Biochemist: The target is a type II toxin-antitoxin system HicA family toxin from Rhodocyclales: MSNKAKQVARLRSLPADFTWDEATRLLKLCGFEQLKSKGGSGRKFRHGSGVKFFAHEPHPEPILKKYALEDLIEALQNAGEIE

The starting nanobody, numbered sequentially along its chain, is: QVQLQESGGGLVQPGGSLRLSCAASGDISRFRALGWYRQSPGKQRELVATIFSSGSTLHVYSVKGRFTISRENAKNAWYLQMNSLKPEDTGVYYCHARDFSHEESWGQGTQVTVSS

The two are predicted to dock like this:
Amino acid sequence: MSNKAKQVARLRSLPADFTWDEATRLLKLCGFEQLKSKGGSGRKFRHGSGVKFFAHEPHPEPILKKYALEDLIEALQNAGEIE
Amino acid sequence: QVQLQESGGGLVQPGGSLRLSCAASGDISRFRALGWYRQSPGKQRELVATIFSSGSTLHVYSVKGRFTISRENAKNAWYLQMNSLKPEDTGVYYCHARDFSHEESWGQGTQVTVSS
């Protein structure tokens, strides 16, 4: 199973311990690039299809809340990168 | 604060169908995500399905192909059509709404029991 496929399966289980590093790695594997940020915790990503994803980088714990995982899944689906 | 009320739960045989409804006290077009969660005995509450403001849907793998989430903005309501029900689908089902500021609203829950 590819690294991308493993990470997608993990994301779809909506785990309570999905990290920011896991999310950014998966976004990169799925063809998203991170856009320049202005400060604060906001982070923006864009796919070649035009699909965008925004999330606040979590602090102090690097763990994403479930709503951020839902939004991430929607972005990956809309970009055509996952089913 | 928007109030949510579930209906449509009950007792059904394996292979049967139920349709859950969530009625909201206010305009649901303001929400980022409308959803259904469930909690089986001894387990944590888990997501079942979400319908986003974009119209996109997410169904967890255990229900994909069997359950369908939908919404009616004009009625301030959303629904979960549950087909091919299995005993493992037994639990309390909660409707859920999340706004663009990530504030959440929850219903009180409706029991779904799938048993012979």

Structural biologist: The structures and outcomes here are all computed predictions; none comes from a measurement.

Biochemist: What does Arg32→Tyr + Ser54→Asp + Arg98→Tyr do to the nanobody?

Structural biologist: It makes a far poorer predicted binder. Originally, Arg32 forms salt bridges with target Asp71 and Glu74, Arg98 with target Glu70 and Asp71, and Ser54 hydrogen-bonds to Glu74. The variant cannot be placed reliably, but removing positive charge and adding negative charge probably suits this acidic helix badly. The starting design remains our reference.

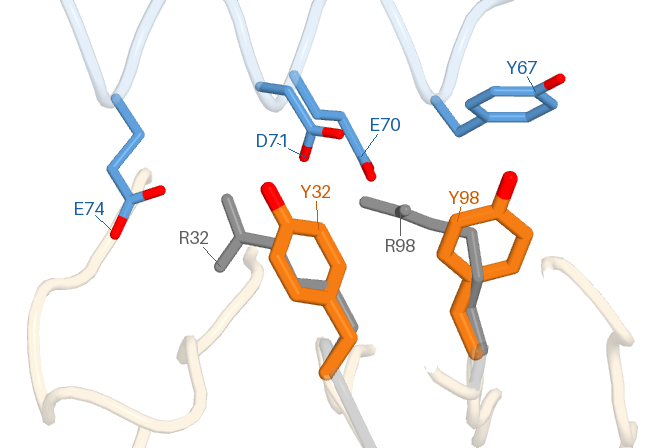
Arg98→Tyr + Arg32→Tyr laid onto the earlier pose, with old side chains gray, new ones orange, and target Tyr67, Glu70, Asp71 and Glu74 blue. Here and below, any dashes link polar atoms that lie close in one sampled model; the text follows the consensus of the predictions, so the two can differ.

Biochemist: How about Arg32→Lys + Ser101→Asp?

Structural biologist: Predicted affinity is higher, and this becomes the reference. In CDR1, Lys32 keeps the salt bridge to target Glu74, though not to Asp71 in this model. Position 101 in CDR3 has no steady contact before or after, and binder Ser56 stops packing against Glu74. These contacts don't explain the gain.

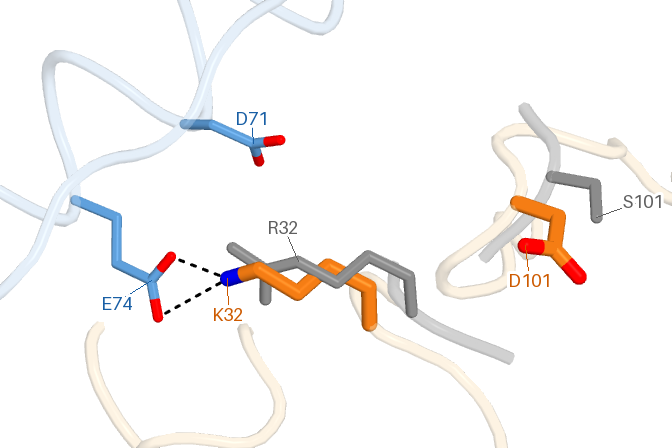
Arg32→Lys + Ser101→Asp, shown with target Asp71 and Glu74.

Biochemist: And adding Thr50→Leu + Glu103→Lys?

Structural biologist: The modelled interaction gets stronger, so both changes carry forward. In CDR2, position 50 trades a hydrogen bond to target Glu70 for packing against it. In the framework, Tyr37 gains contact with target Lys66 while Leu47 leaves Glu70. Position 103 stays out of steady contact, although its added positive charge could suit the acidic site. Either change might be responsible.

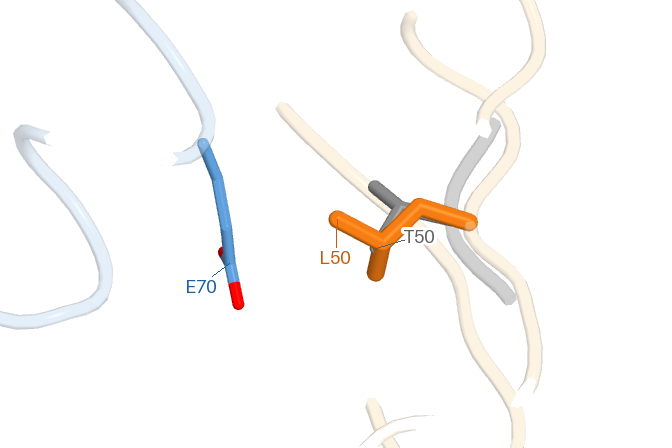
Thr50→Leu beside target Glu70.

Biochemist: What happens with Leu50→His + Phe52→Val?

Structural biologist: Predicted affinity is much lower, and the reference stands. Leu50 had rested against target Glu70, and Phe52 against Glu70 and Glu74. No dependable pose emerges, but a polar histidine and a small valine may cover the carbon portions of those glutamates poorly.

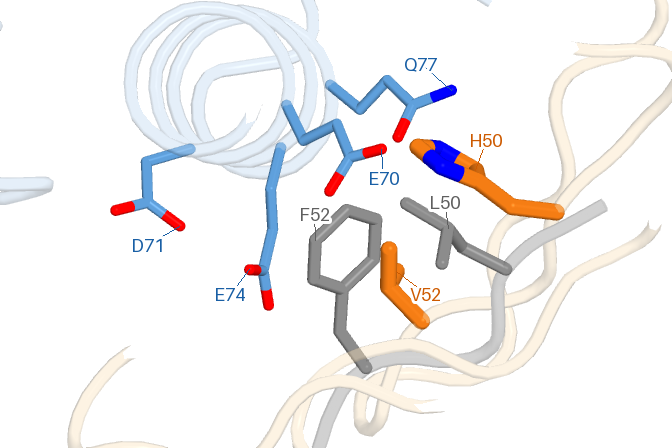
Phe52→Val + Leu50→His with target Glu70, Asp71, Glu74 and Gln77.

Biochemist: And Leu50→Ile + Phe52→Asn at the same positions?

Structural biologist: The predicted effect is strongly negative, so neither is kept. Ile50 still lies against target Glu70, while Asn52 touches target Glu74 but no longer Glu70. Losing the broad aromatic face is a plausible cause, though isoleucine's different branching may contribute.

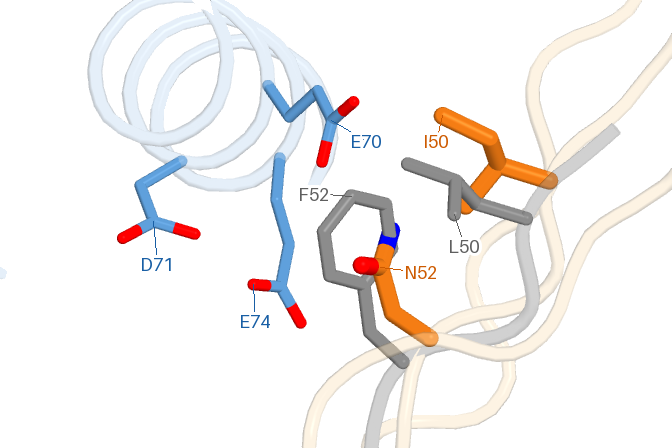
Phe52→Asn + Leu50→Ile near target Glu70, Asp71 and Glu74.

Biochemist: What comes of Ser54→Gly + Leu58→Ile?

Structural biologist: Predicted affinity is about the same, and the reference stays. Ile58 packs against target Ile73 as leucine did. Glycine gives up the hydrogen bond to target Glu74, and binder Ser56 loses its bond to target Asn78. Binder Lys32 loses a salt bridge to target Asp71, present in the current reference. Framework Lys64 is no longer near the like-charged target Arg12, which may offset these losses.

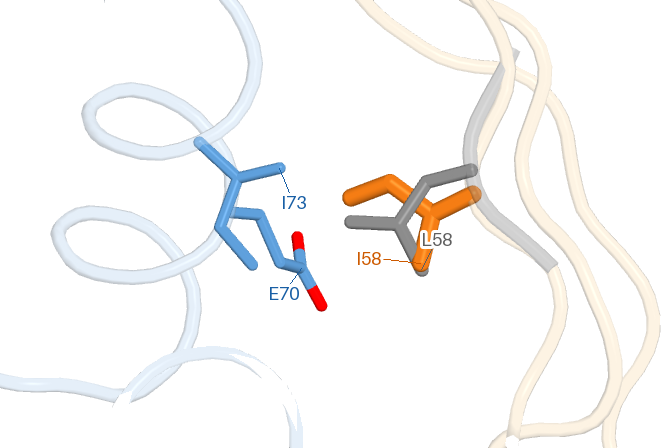
Leu58→Ile with target Glu70 and Ile73.

Biochemist: How does Phe52→Tyr + Thr57→Val + Leu58→Met fare?

Structural biologist: It is predicted to impair binding and is set aside. Tyr52 adds hydrogen bonds to target Asp71 and the Glu70 backbone, Val57 retains the backbone bond to target Gln77, and Met58 reaches Glu70 as well as target Ile73. However, binder Lys32 loses its salt bridge to target Glu74, which may outweigh the additions, even a new one between binder Glu104 and target Lys66.

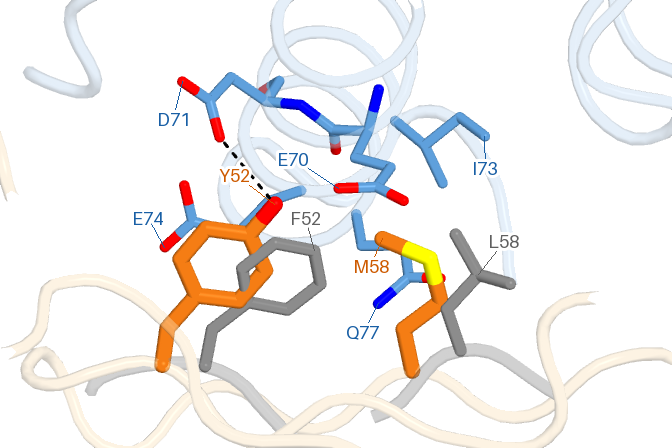
Phe52→Tyr + Leu58→Met among target Glu70, Asp71, Ile73, Glu74 and Gln77.

Biochemist: What about Leu50→Thr + His102→Gly?

Structural biologist: The modelled interaction gets much weaker, leaving the reference in place. Thr50 recovers its hydrogen bond to target Glu70 in place of packing, and binder Tyr37 loses target Lys66. In CDR3, glycine removes the ring that lay against target Tyr67 and may loosen the loop. Both changes could cost useful packing.

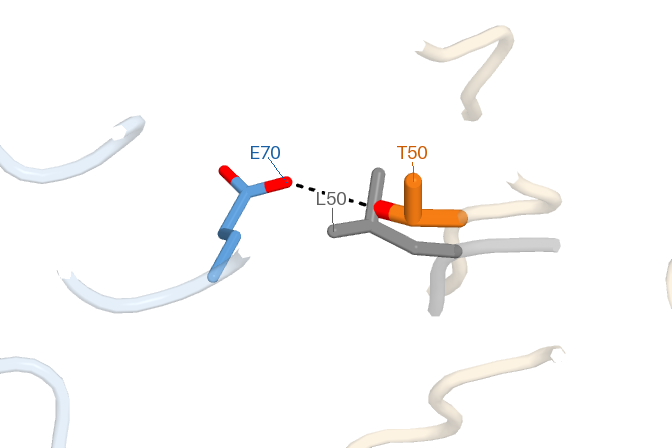
Leu50→Thr next to target Glu70.

Biochemist: Suppose the changes are Lys32→Gln + Thr57→Leu?

Structural biologist: That design is a much poorer predicted binder and is dropped. Neutral Gln32 offers a hydrogen bond to target Asp71 where lysine made salt bridges with Asp71 and Glu74. Leu57 preserves the backbone bond to target Gln77, while binder Tyr37 loses target Lys66. The missing charge seems the likeliest cause.

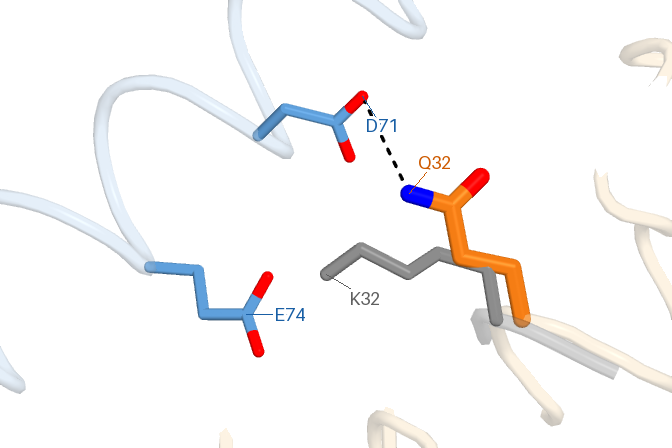
Lys32→Gln with target Asp71 and Glu74.

Biochemist: What follows from Lys32→Leu + Leu50→Tyr + Arg98→Trp?

Structural biologist: Predicted affinity is far lower, so the reference holds. The new contacts are uncertain, but neither leucine nor tryptophan can replace the salt bridges to target Glu70, Asp71 and Glu74. Tyrosine may also be too large for the space Leu50 occupied beside Glu70.

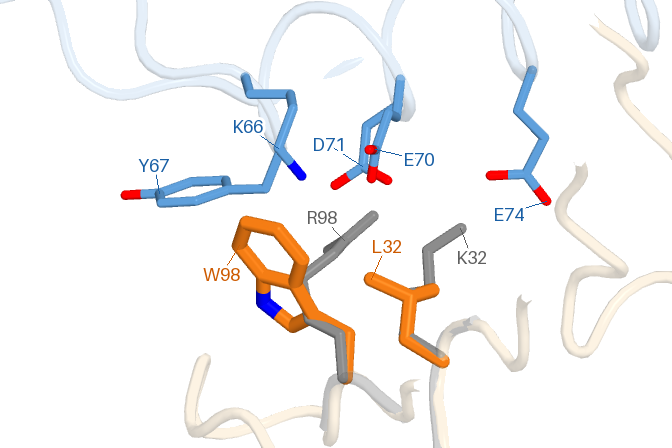
Arg98→Trp + Lys32→Leu overlaid on the earlier pose, with target Lys66, Tyr67, Glu70, Asp71 and Glu74.

Biochemist: And Phe52→Trp + Arg98→Ile?

Structural biologist: This pair is predicted to impair binding severely and isn't retained. No convincing complex forms in the model. Arg98 had lain against target Tyr67 while pairing with Glu70 and Asp71; isoleucine lacks its reach and charge. Tryptophan might also crowd the helix where Phe52 fitted.

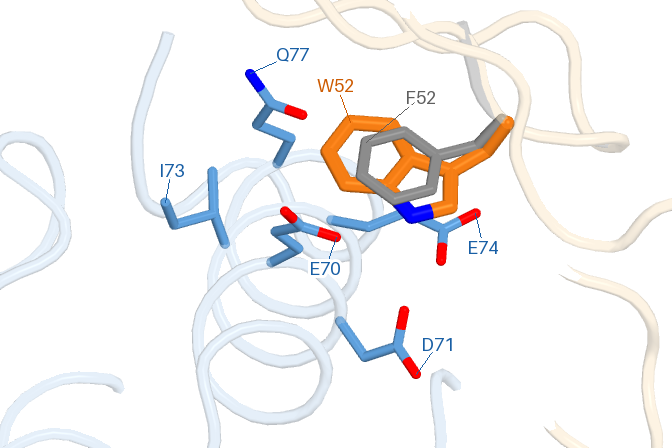
Phe52→Trp placed on the earlier pose, with target Glu70, Asp71, Ile73, Glu74 and Gln77.

Biochemist: Where does Ser54→Phe + Thr57→Glu + Glu104→Lys lead?

Structural biologist: To a much weaker modelled interaction, so the reference is unchanged. Phe54 only grazes target Glu74, to which serine hydrogen-bonded. Glu57 keeps the backbone bond to target Gln77, and position 104 has no steady contact either way. Binder Tyr37 and Ser56 lose their bonds to target Lys66 and Asn78, respectively. Lost hydrogen bonds and a new carboxylate near an acidic surface could both matter.

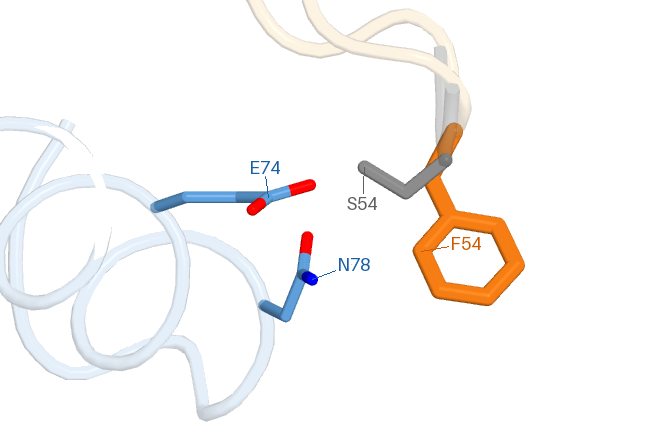
Ser54→Phe near target Glu74 and Asn78.

Biochemist: What is the effect of Lys32→Leu + Leu58→Phe?

Structural biologist: The predicted effect is sharply negative, and both are discarded. Without a trustworthy pose, I can only infer why: Leu32 cannot pair with target Asp71 and Glu74 as lysine did, and a rigid ring may fit poorly where Leu58 met target Ile73.

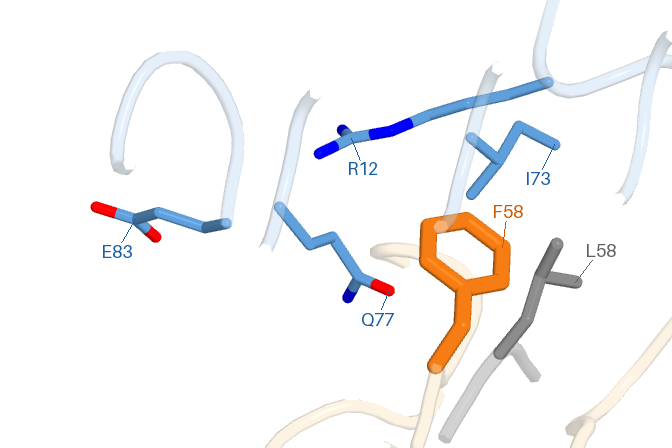
Leu58→Phe with target Arg12, Ile73, Gln77 and Glu83.

Biochemist: How about Phe52→Leu + Thr57→Val?

Structural biologist: It is a far poorer predicted binder than the reference, which stays. Its placement is unresolved. Thr57 bonded to target Gln77 through the backbone, as valine did in an earlier design, so suspicion falls on losing the Phe52 ring over target Glu70 and Glu74. The pair doesn't isolate that, though.

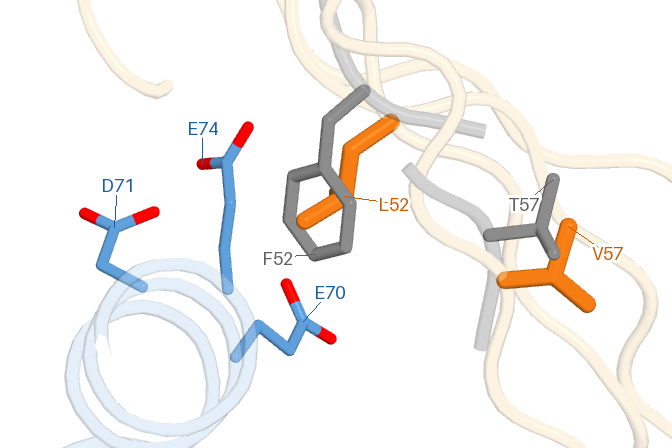
Phe52→Leu + Thr57→Val with target Glu70, Asp71 and Glu74.

Biochemist: What does Lys32→Gly + His59→Gln + His102→Tyr give?

Structural biologist: Much lower predicted affinity, so none carries forward. Gly32 loses the salt bridges to target Asp71 and Glu74, and Gln59 loses a glancing contact with target Arg12. Tyr102 still meets target Tyr67 and adds a hydrogen bond to Asp71, while binder His96 and Glu104 gain bonds to Tyr67. These additions apparently cannot make up for the missing charge.

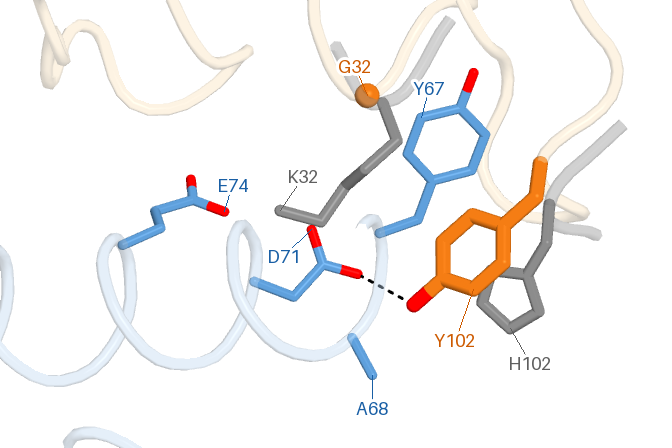
His102→Tyr + Lys32→Gly with target Tyr67, Ala68, Asp71 and Glu74.

Biochemist: And Lys32→Arg + Ser56→Asn + Leu58→Asn?

Structural biologist: This is a better predicted binder and becomes the reference. Arg32 maintains the salt bridges to target Asp71 and Glu74. Asn56 keeps serine's hydrogen bond to target Asn78 and adds Glu74. Asn58 still touches target Ile73, but also packs against target Arg12 and hydrogen-bonds to its side chain and backbone.

Nearby, binder Leu50 shifts from target Glu70 to Leu14, binder Phe52 and Leu47 gain target Ile73 and Ser13 respectively, and binder Tyr37 loses target Lys66. Amides both donate and accept hydrogen bonds, which may suit this polar patch, but no change can be credited alone.

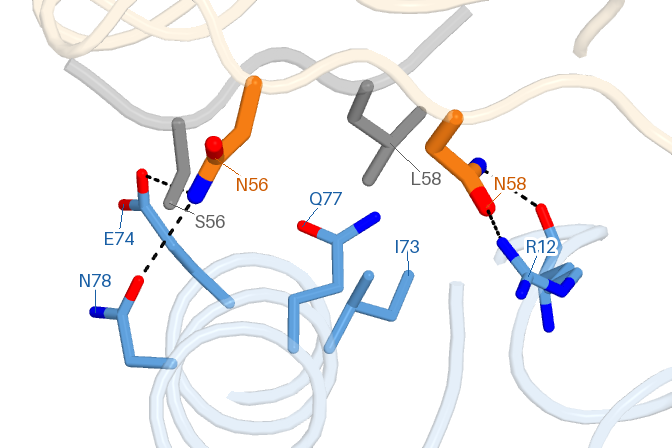
Ser56→Asn + Leu58→Asn with target Arg12, Ile73, Glu74, Gln77 and Asn78.

Biochemist: What happens with Phe52→Arg + Asn56→Arg?

Structural biologist: The modelled interaction gets far weaker, and the reference holds. There is no reliable pose, but the changes remove the ring covering target Glu70, Ile73 and Glu74, and the amide linking Glu74 and Asn78. Positive charge seems to help only where the side chain also fits.

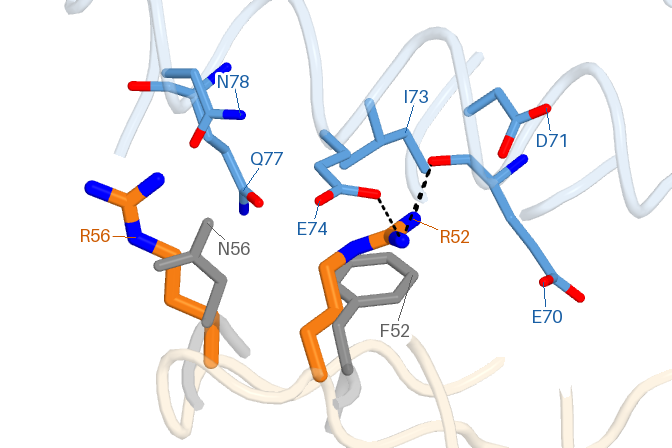
Phe52→Arg + Asn56→Arg among target Glu70, Ile73, Glu74 and Asn78.

Biochemist: What about Asn56→Asp + Arg98→Glu?

Structural biologist: They are predicted to impair binding greatly and aren't adopted. Asn56 had bonded to target Glu74 and Asn78, and Arg98 had paired with target Glu70. The new arrangement is uncertain, but carboxylates at these positions would probably repel those glutamates.

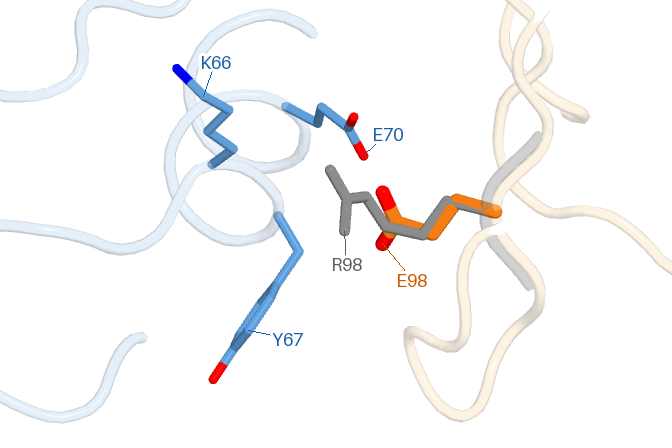
Arg98→Glu superimposed on the earlier pose, with target Lys66, Tyr67 and Glu70.

Biochemist: How does Leu50→Thr + Phe52→Arg + His102→Asp compare?

Structural biologist: Predicted affinity is far lower than for the reference. The model finds no clear placement. Leu50 had packed against target Leu14, Phe52 against the acidic helix, and His102 against target Tyr67, so these polar or charged replacements probably strip away packing across the interface.

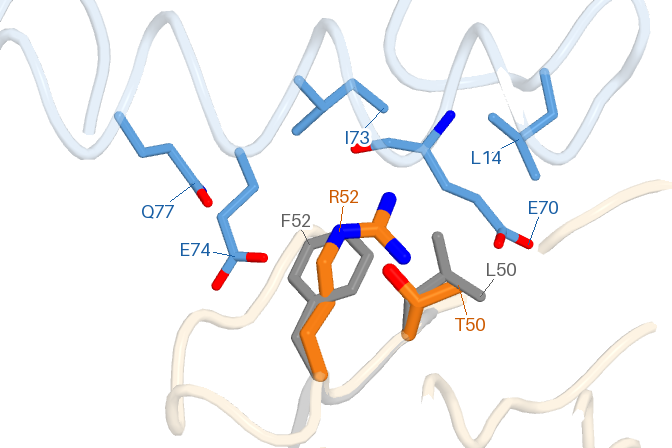
Phe52→Arg + Leu50→Thr laid onto the earlier pose, with target Leu14, Glu70, Ile73, Glu74 and Gln77.

Biochemist: Which design comes out best overall?

Structural biologist: The one carrying Thr50→Leu + Ser56→Asn + Leu58→Asn + Ser101→Asp + Glu103→Lys, with Arg32 restored. It is a far better predicted binder than the start, and its interface is modelled with confidence. Its sequence is: QVQLQESGGGLVQPGGSLRLSCAASGDISRFRALGWYRQSPGKQRELVALIFSSGNTNHVYSVKGRFTISRENAKNAWYLQMNSLKPEDTGVYYCHARDFDHKESWGQGTQVTVSS

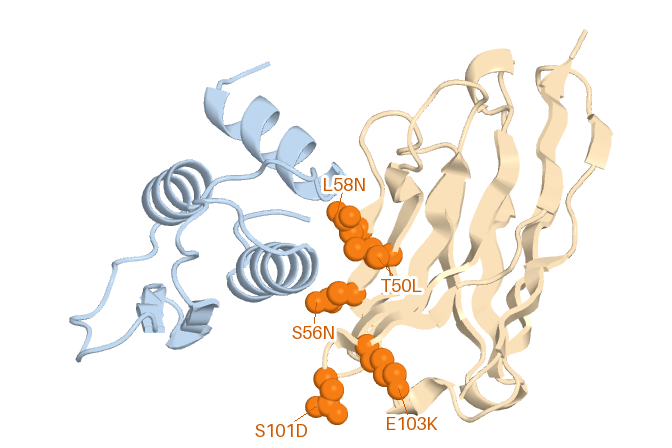
The whole final complex, with the target pale blue, the binder pale orange and side chains that differ from the start as orange spheres.

Biochemist: So what does this target want from a binder?

Structural biologist: The predictions favor positive side chains facing target Glu70, Asp71 and Glu74: arginine or lysine at binder position 32, and arginine at 98. For packing, they favor binder Phe52 across that helix, Leu50 against target Leu14, and His102 against target Tyr67. Compact hydrogen-bonding residues suit the rest of CDR2, with Asn56 reaching target Glu74 and Asn78, Asn58 reaching target Arg12, and Thr57 making a backbone bond to target Gln77. Binder Ser54 looks less essential.

They disfavor removing the charge at 32 or 98, placing acids opposite the target's acids, and replacing Phe52, even with another aromatic. Because the changes always come in combination, each of these preferences remains an inference.